Student: The target is a KEOPS complex subunit from a Desulfurococcaceae archaeon: MSSLKIEIKIRLRSDDLRLLEAFHKATLPDDTNPPANFTITHEIRGNEAVFTIAYSGPTSPEAVRTAASTSEEILRLYKMLLEAIS

The starting minibinder is: MSFYLRLENKKQEIVIPVNIEVSDDATDEERDEILEEAEEMAHRFFEAQLDTLLASGPEISVEVEVN

Computed backbone of the complex, before any changes:
């Protein structure tokens, strides 16, 4: 049976620490129930936020779509915060 | 396969490295399906982030790499 591994790292760097703090607070509650075979983590490192979405399991086009949708939700949140603070 | 997107201006940088590996025993159909989904993902990421950076400043540097 074939297998699939996906790793997406979303690295968001900004000199505006208010933006990074707001982003960190907004994403804190989201990591407790990832879909099957997914791992979702995030961290703040200085002026950079890093969000990691990883999958390891059976080959599945749906897993790719889920990884994409999860990533887009995170990026959409960042855009909203950037627009609100700017 | 892997790809990444880098978009930046004076205030913000967005970098999204993506790695997708399908095992050697996958069929050609399985590989093609995964490739199609990955290409759609890359297109959606690029469009979404370009809009974000245009809203924050006029100069945008874009880099796309596919391996």

Tutor: However plausible they seem, all the structures and binding effects here are computed, not measured.

Student: In the binder's first helix, Glu33 touches target Pro61, and Phe45 lies against target Ile8, Ala68, Ser71 and Glu72. If this design acquires E33A/F45Q, which way would binding move?

Tutor: Probably nowhere; the prediction stays flat. Ala33 still meets Pro61, while Gln45 only grazes target Ser71 and Leu75. The aromatic ring appears dispensable.

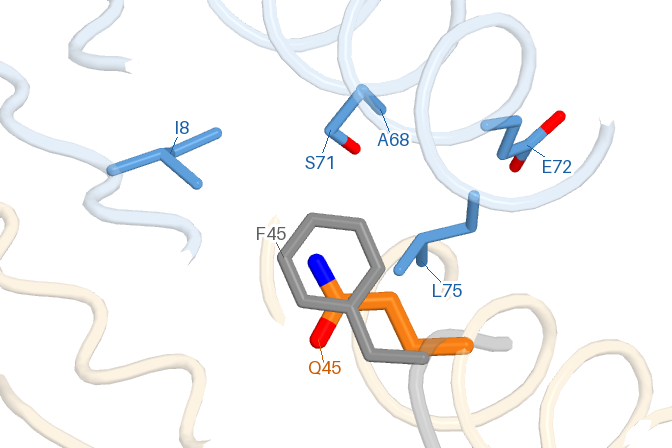
F45Q, with the old side chain gray, the new one orange, and target Ile8, Ala68, Ser71, Glu72 and Leu75 blue. Dashes in these pictures mark polar contacts in a single prediction; the description keeps to bonds found in a majority of the models.

Student: Ile20, on the binder's second strand, contacts target Ile6, and its loop residue Asp25 contacts target Ser2. Does I20E/D25I raise binding?

Tutor: No, predicted binding falls sharply, and the variant cannot be placed reliably on the target. Putting a charge against hydrophobic Ile6 is a plausible cause, but either substitution could contribute.

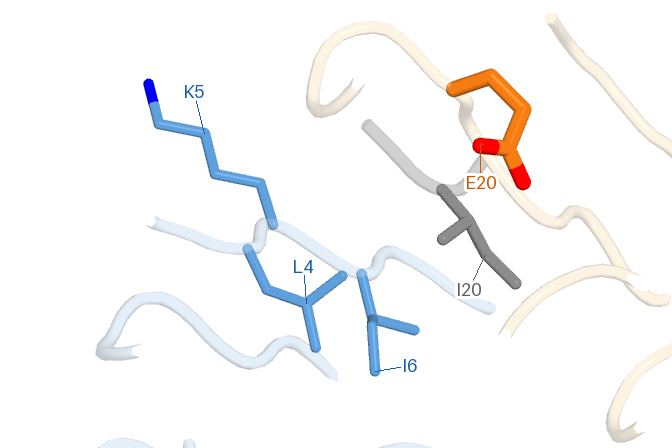
I20E laid onto the earlier design's pose, beside target Leu4, Lys5 and Ile6.

Student: Binder Glu13 has a backbone hydrogen bond and a salt bridge with target Arg13, and binder Arg44 has a salt bridge with target Glu72. Is E13D/R44K predicted to strengthen or weaken binding?

Tutor: Neither. Asp13 keeps both links, while Lys44 touches Glu72 without the salt bridge, which may therefore matter little.

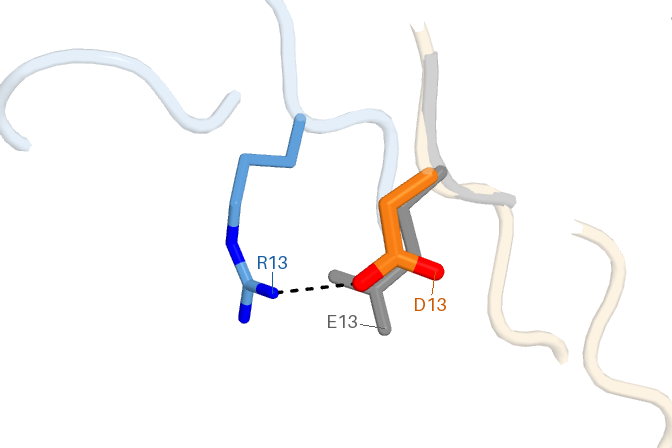
E13D beside target Arg13.

Student: Binder Asn19 pairs with target Glu7, strand to strand. Would N19D make the binder better?

Tutor: Probably not; predicted binding looks unchanged. Asp19 keeps the same hydrogen bonding, which uses the backbone rather than the side chain.

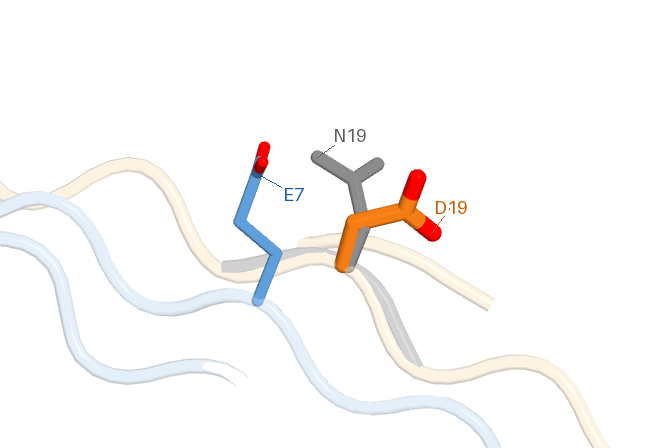
N19D beside target Glu7.

Student: Ala55, late in the binder's helix, just brushes target Glu83. Is A55M worth pursuing?

Tutor: Not for binding, which is modelled as unchanged. Methionine reaches target Lys79 and Glu83, but these flexible, charged neighbors probably offer little hydrophobic burial.

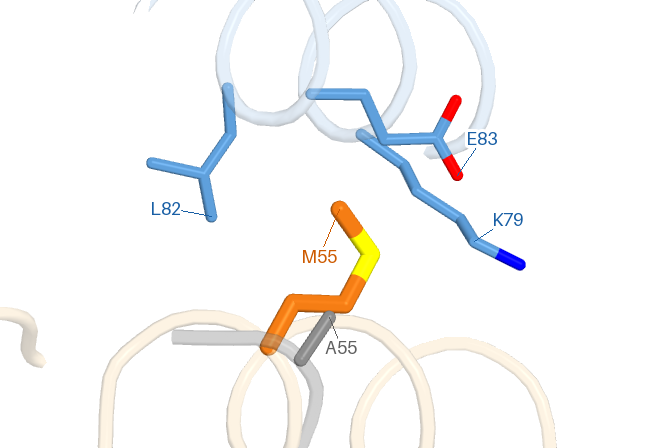
A55M near target Lys79, Leu82 and Glu83.

Student: Binder Phe45 spans target Ile8 on a strand and Ala68, Ser71 and Glu72 on a helix. With F45L, is binding increased, decreased or unchanged?

Tutor: Increased, in the prediction, so this design becomes the incumbent. Leu45 rests against Ser71. Binder Ile14 now reaches target Leu75, binder Met41 reaches target Ala67, and binder Arg44 hydrogen-bonds to target Ser69. Perhaps a smaller side chain lets its neighbors settle, provided it stays hydrophobic, which glutamine does not.

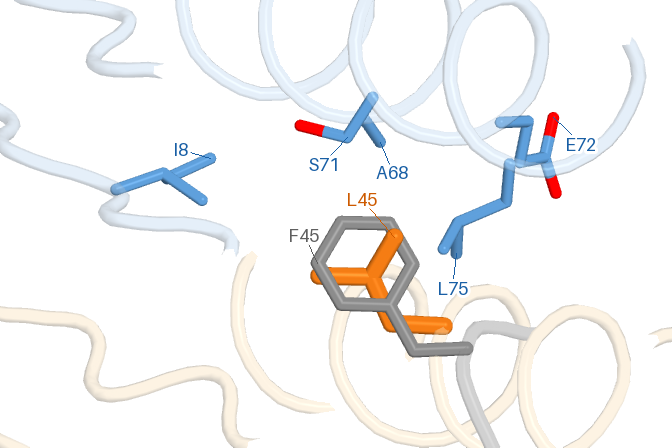
F45L among target Ile8, Ala68, Ser71, Glu72 and Leu75.

Student: Binder Glu21 pairs with the backbone of target Lys5, and Ala26 in the following loop grazes target Ser2. If the incumbent acquires E21V/A26N, where would binding go?

Tutor: It is expected to stay level. Val21 keeps the pairing, and Asn26 hydrogen-bonds to target Thr59 and the Ser3 backbone. However, binder Glu30 loses its bond to Ser2, so gains and losses may cancel.

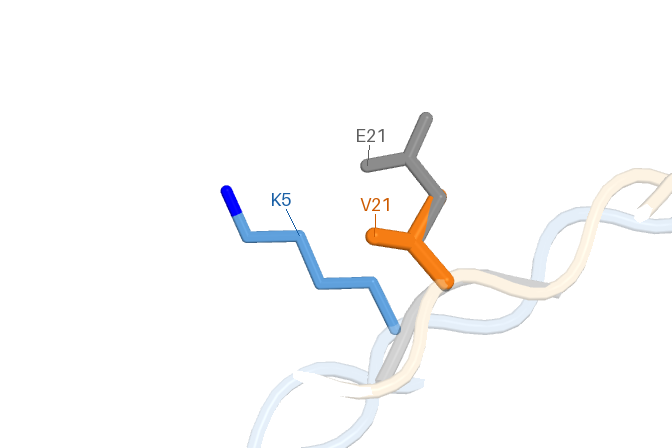
E21V beside target Lys5.

Student: Binder Val15 pairs with the backbone of target Arg11. In the binder's helix, Glu37 contacts target Pro61 and Val64 and forms a salt bridge with Arg65. Does V15I/E37Q raise binding?

Tutor: No, computed binding is flat. Ile15 adds contact with Arg11, and Gln37 keeps its neighbors but loses the salt bridge. Both effects may be small, or they may offset each other.

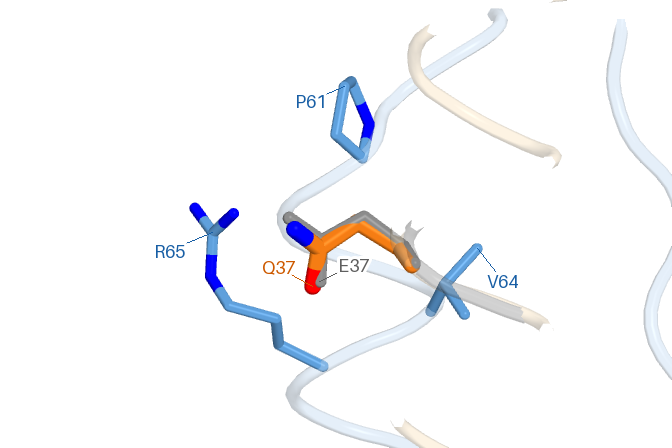
E37Q against target Pro61, Val64 and Arg65.

Student: Gln12, on the binder's strand, hydrogen-bonds to target Ser14 and Tyr78 and touches Leu82. Is Q12N predicted to strengthen or weaken binding?

Tutor: Neither. The shorter amide keeps both hydrogen bonds and gives up Leu82, apparently a minor contact.

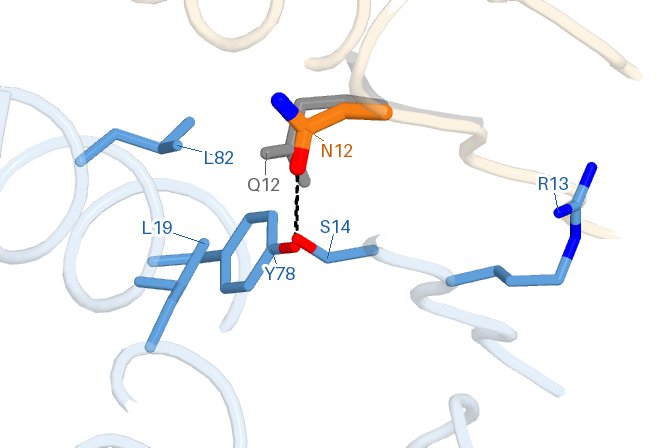
Q12N among target Arg13, Ser14, Leu19, Tyr78 and Leu82.

Student: Arg44, on the binder's helix, has a hydrogen bond to target Ser69 and a salt bridge to Glu72. Would R44I improve the binder?

Tutor: Probably not; the prediction is about the same. Ile44 leans on Glu72 without either polar link, suggesting those links hardly outweigh the cost of displacing water.

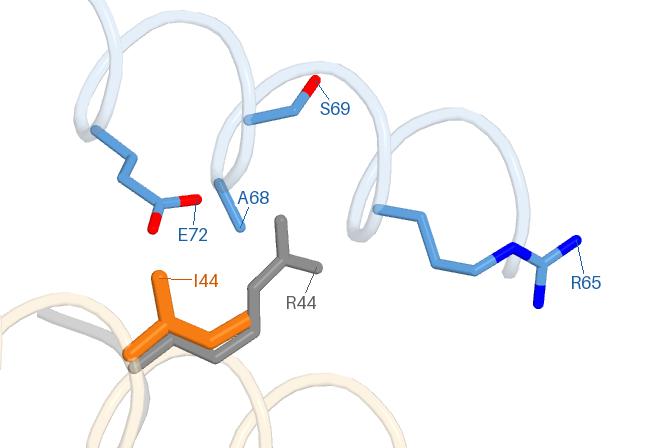
R44I near target Arg65, Ala68, Ser69 and Glu72.

Student: Binder Val15 and Asn19 make backbone hydrogen bonds with target Arg11 and Glu7, respectively. Is V15E/N19D worth pursuing?

Tutor: Yes, it is predicted to bind better, and both substitutions join F45L in the incumbent. The backbone bonds persist and Glu15 lies along Arg11, though binder Ile16 loses target Leu75. An acid may suit this arginine-bearing strand, although no new salt bridge to Arg11 appears. N19D alone is neutral in the starting design, which points toward V15E, but a joint effect remains possible.

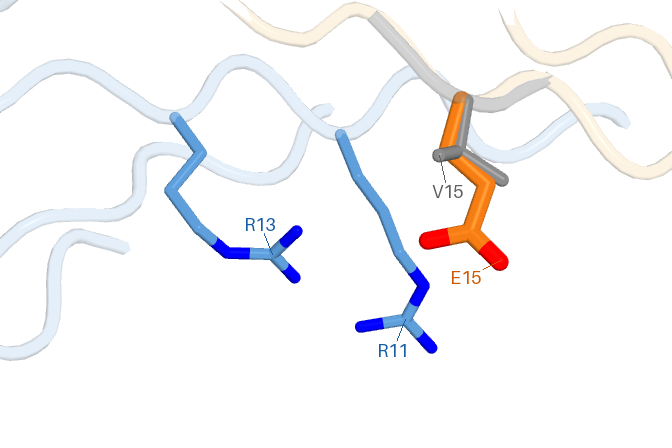
V15E beside target Arg11 and Arg13.

Student: Binder Arg44 still engages target Ser69 and Glu72. How would you classify the effect of R44K alone?

Tutor: Predicted binding is unchanged. Lysine stays against Glu72 but loses the hydrogen bond and salt bridge, again suggesting neither is essential.

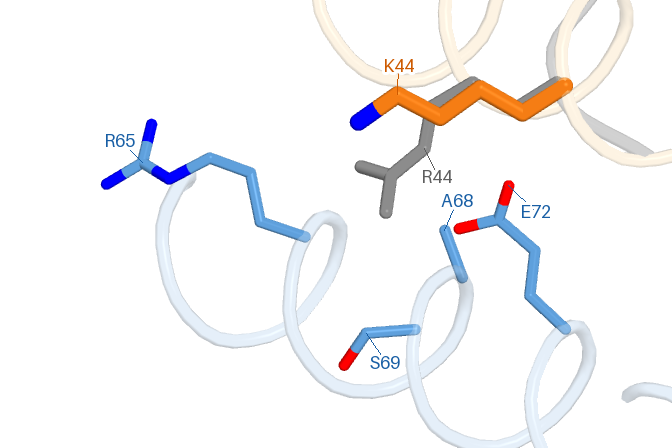
R44K near target Arg65, Ala68, Ser69 and Glu72.

Student: Binder Glu33 rests on Pro61 in the target's helix. If the incumbent acquires E33D, which way would binding move?

Tutor: Nowhere much, by the prediction. The shorter Asp33 scarcely reaches Pro61. Alanine is also tolerated, so this contact seems peripheral.

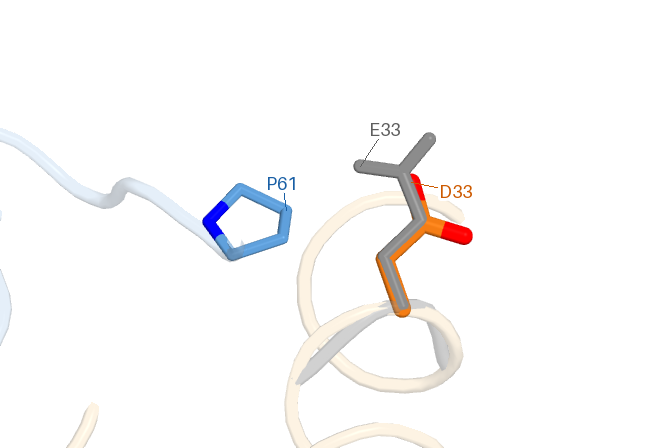
E33D beside target Pro61.

Student: In the binder's loop, Ser23 bonds to the backbone of target Ser3 through both backbone and side chain. Binder Glu30 hydrogen-bonds to target Ser2. Does S23N/E30S raise binding?

Tutor: No, it lowers predicted binding. Asn23 keeps the backbone pairing but not the side-chain bond, Ser30 only skims target Thr59, and binder Asp25 loses Ser2. The hold on the target's N-terminus probably loosens, though neither substitution can be singled out.

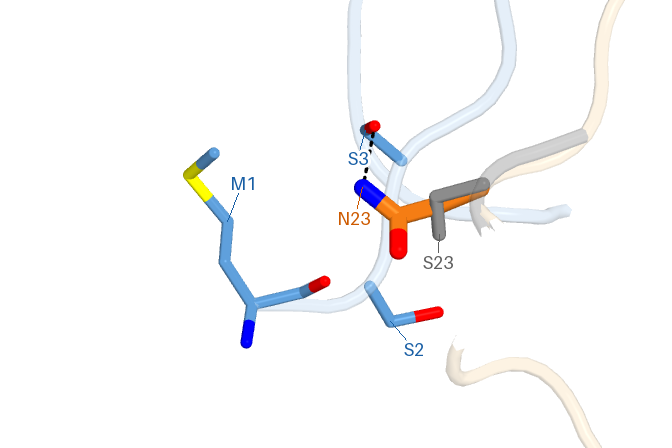
S23N near target Met1, Ser2 and Ser3.

Student: Binder Glu15 lies along target Arg11, while Met41, on the binder's helix, sits among target Ile8, Val64, Ala67 and Ala68. Is E15I/M41V predicted to strengthen or weaken binding?

Tutor: Predicted to weaken it. Ile15 still contacts Arg11, but Val41 retains only Ala68. Valine is probably too short for this hydrophobic patch, although losing the charge of Glu15 may also cost something.

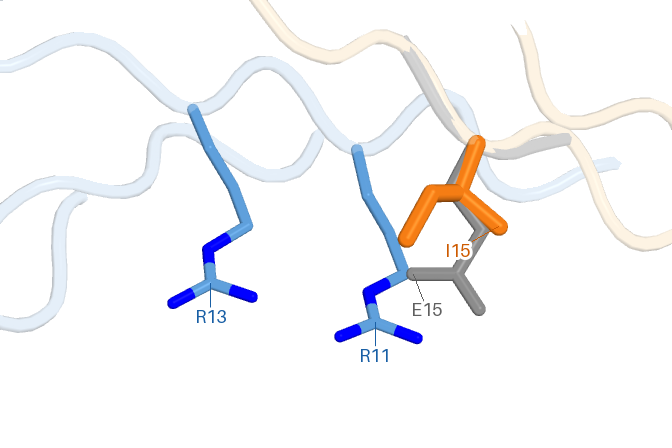
E15I beside target Arg11 and Arg13.

Student: Binder Glu21 meets target Lys5 backbone to backbone. Would E21Y make the binder better?

Tutor: Probably not; modelled binding holds steady. Tyrosine preserves the pairing, as valine does, so the side chain seems to matter little.

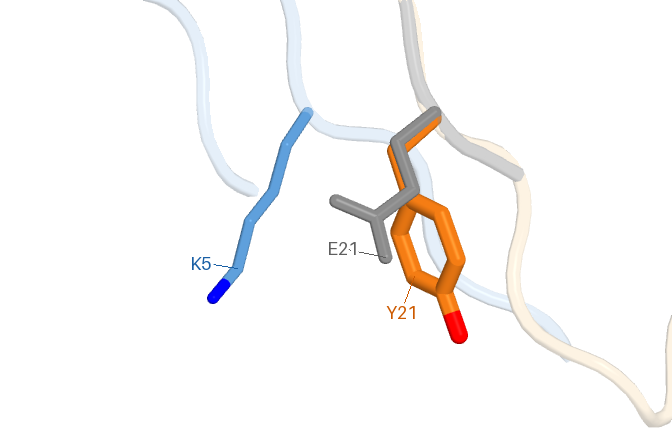
E21Y beside target Lys5.

Student: Which design is best overall?

Tutor: The incumbent carrying V15E/N19D/F45L, which has a confidently modelled interface and is predicted to bind far better than the start: MSFYLRLENKKQEIEIPVDIEVSDDATDEERDEILEEAEEMAHRLFEAQLDTLLASGPEISVEVEVN

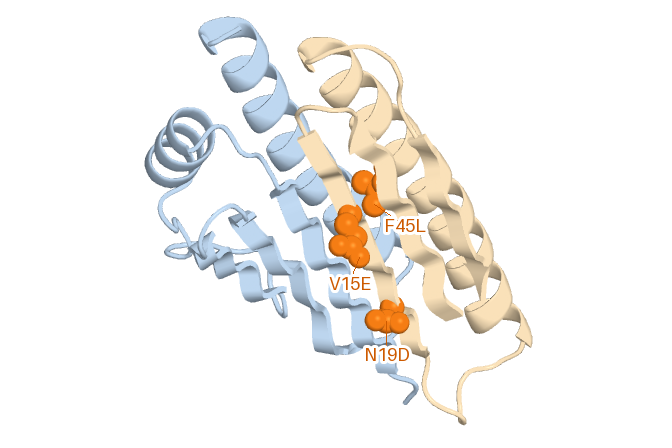
The final complex, with the target pale blue, the binder pale orange and the side chains that differ from the start as orange spheres.

Student: What does this target want from a binder?

Tutor: The predictions favor a strand, binder residues 13 to 21, paired along the target's strand from Arg13 to Lys5, with a helix covering the neighboring target helix. On the binder, they favor a medium-sized hydrophobic leucine at 45, and glutamate at 15, facing target Arg11, together with aspartate at 19. Judging from paired substitutions, they also favor keeping hydrophobic Ile20, long Met41, and the hydrogen bonds from Ser23 and Glu30 to the target's N-terminus.

Binder positions 12, 13, 21, 26, 33, 37, 44 and 55 tolerate the substitutions tried without predicted gain, so an extra contact alone promises little. The changes to avoid are those found in the designs predicted to be weaker: a charge at 20 with a hydrophobic residue at 25, lost hydrogen bonds at 23 and 30, and a short side chain at 41 with no acid at 15.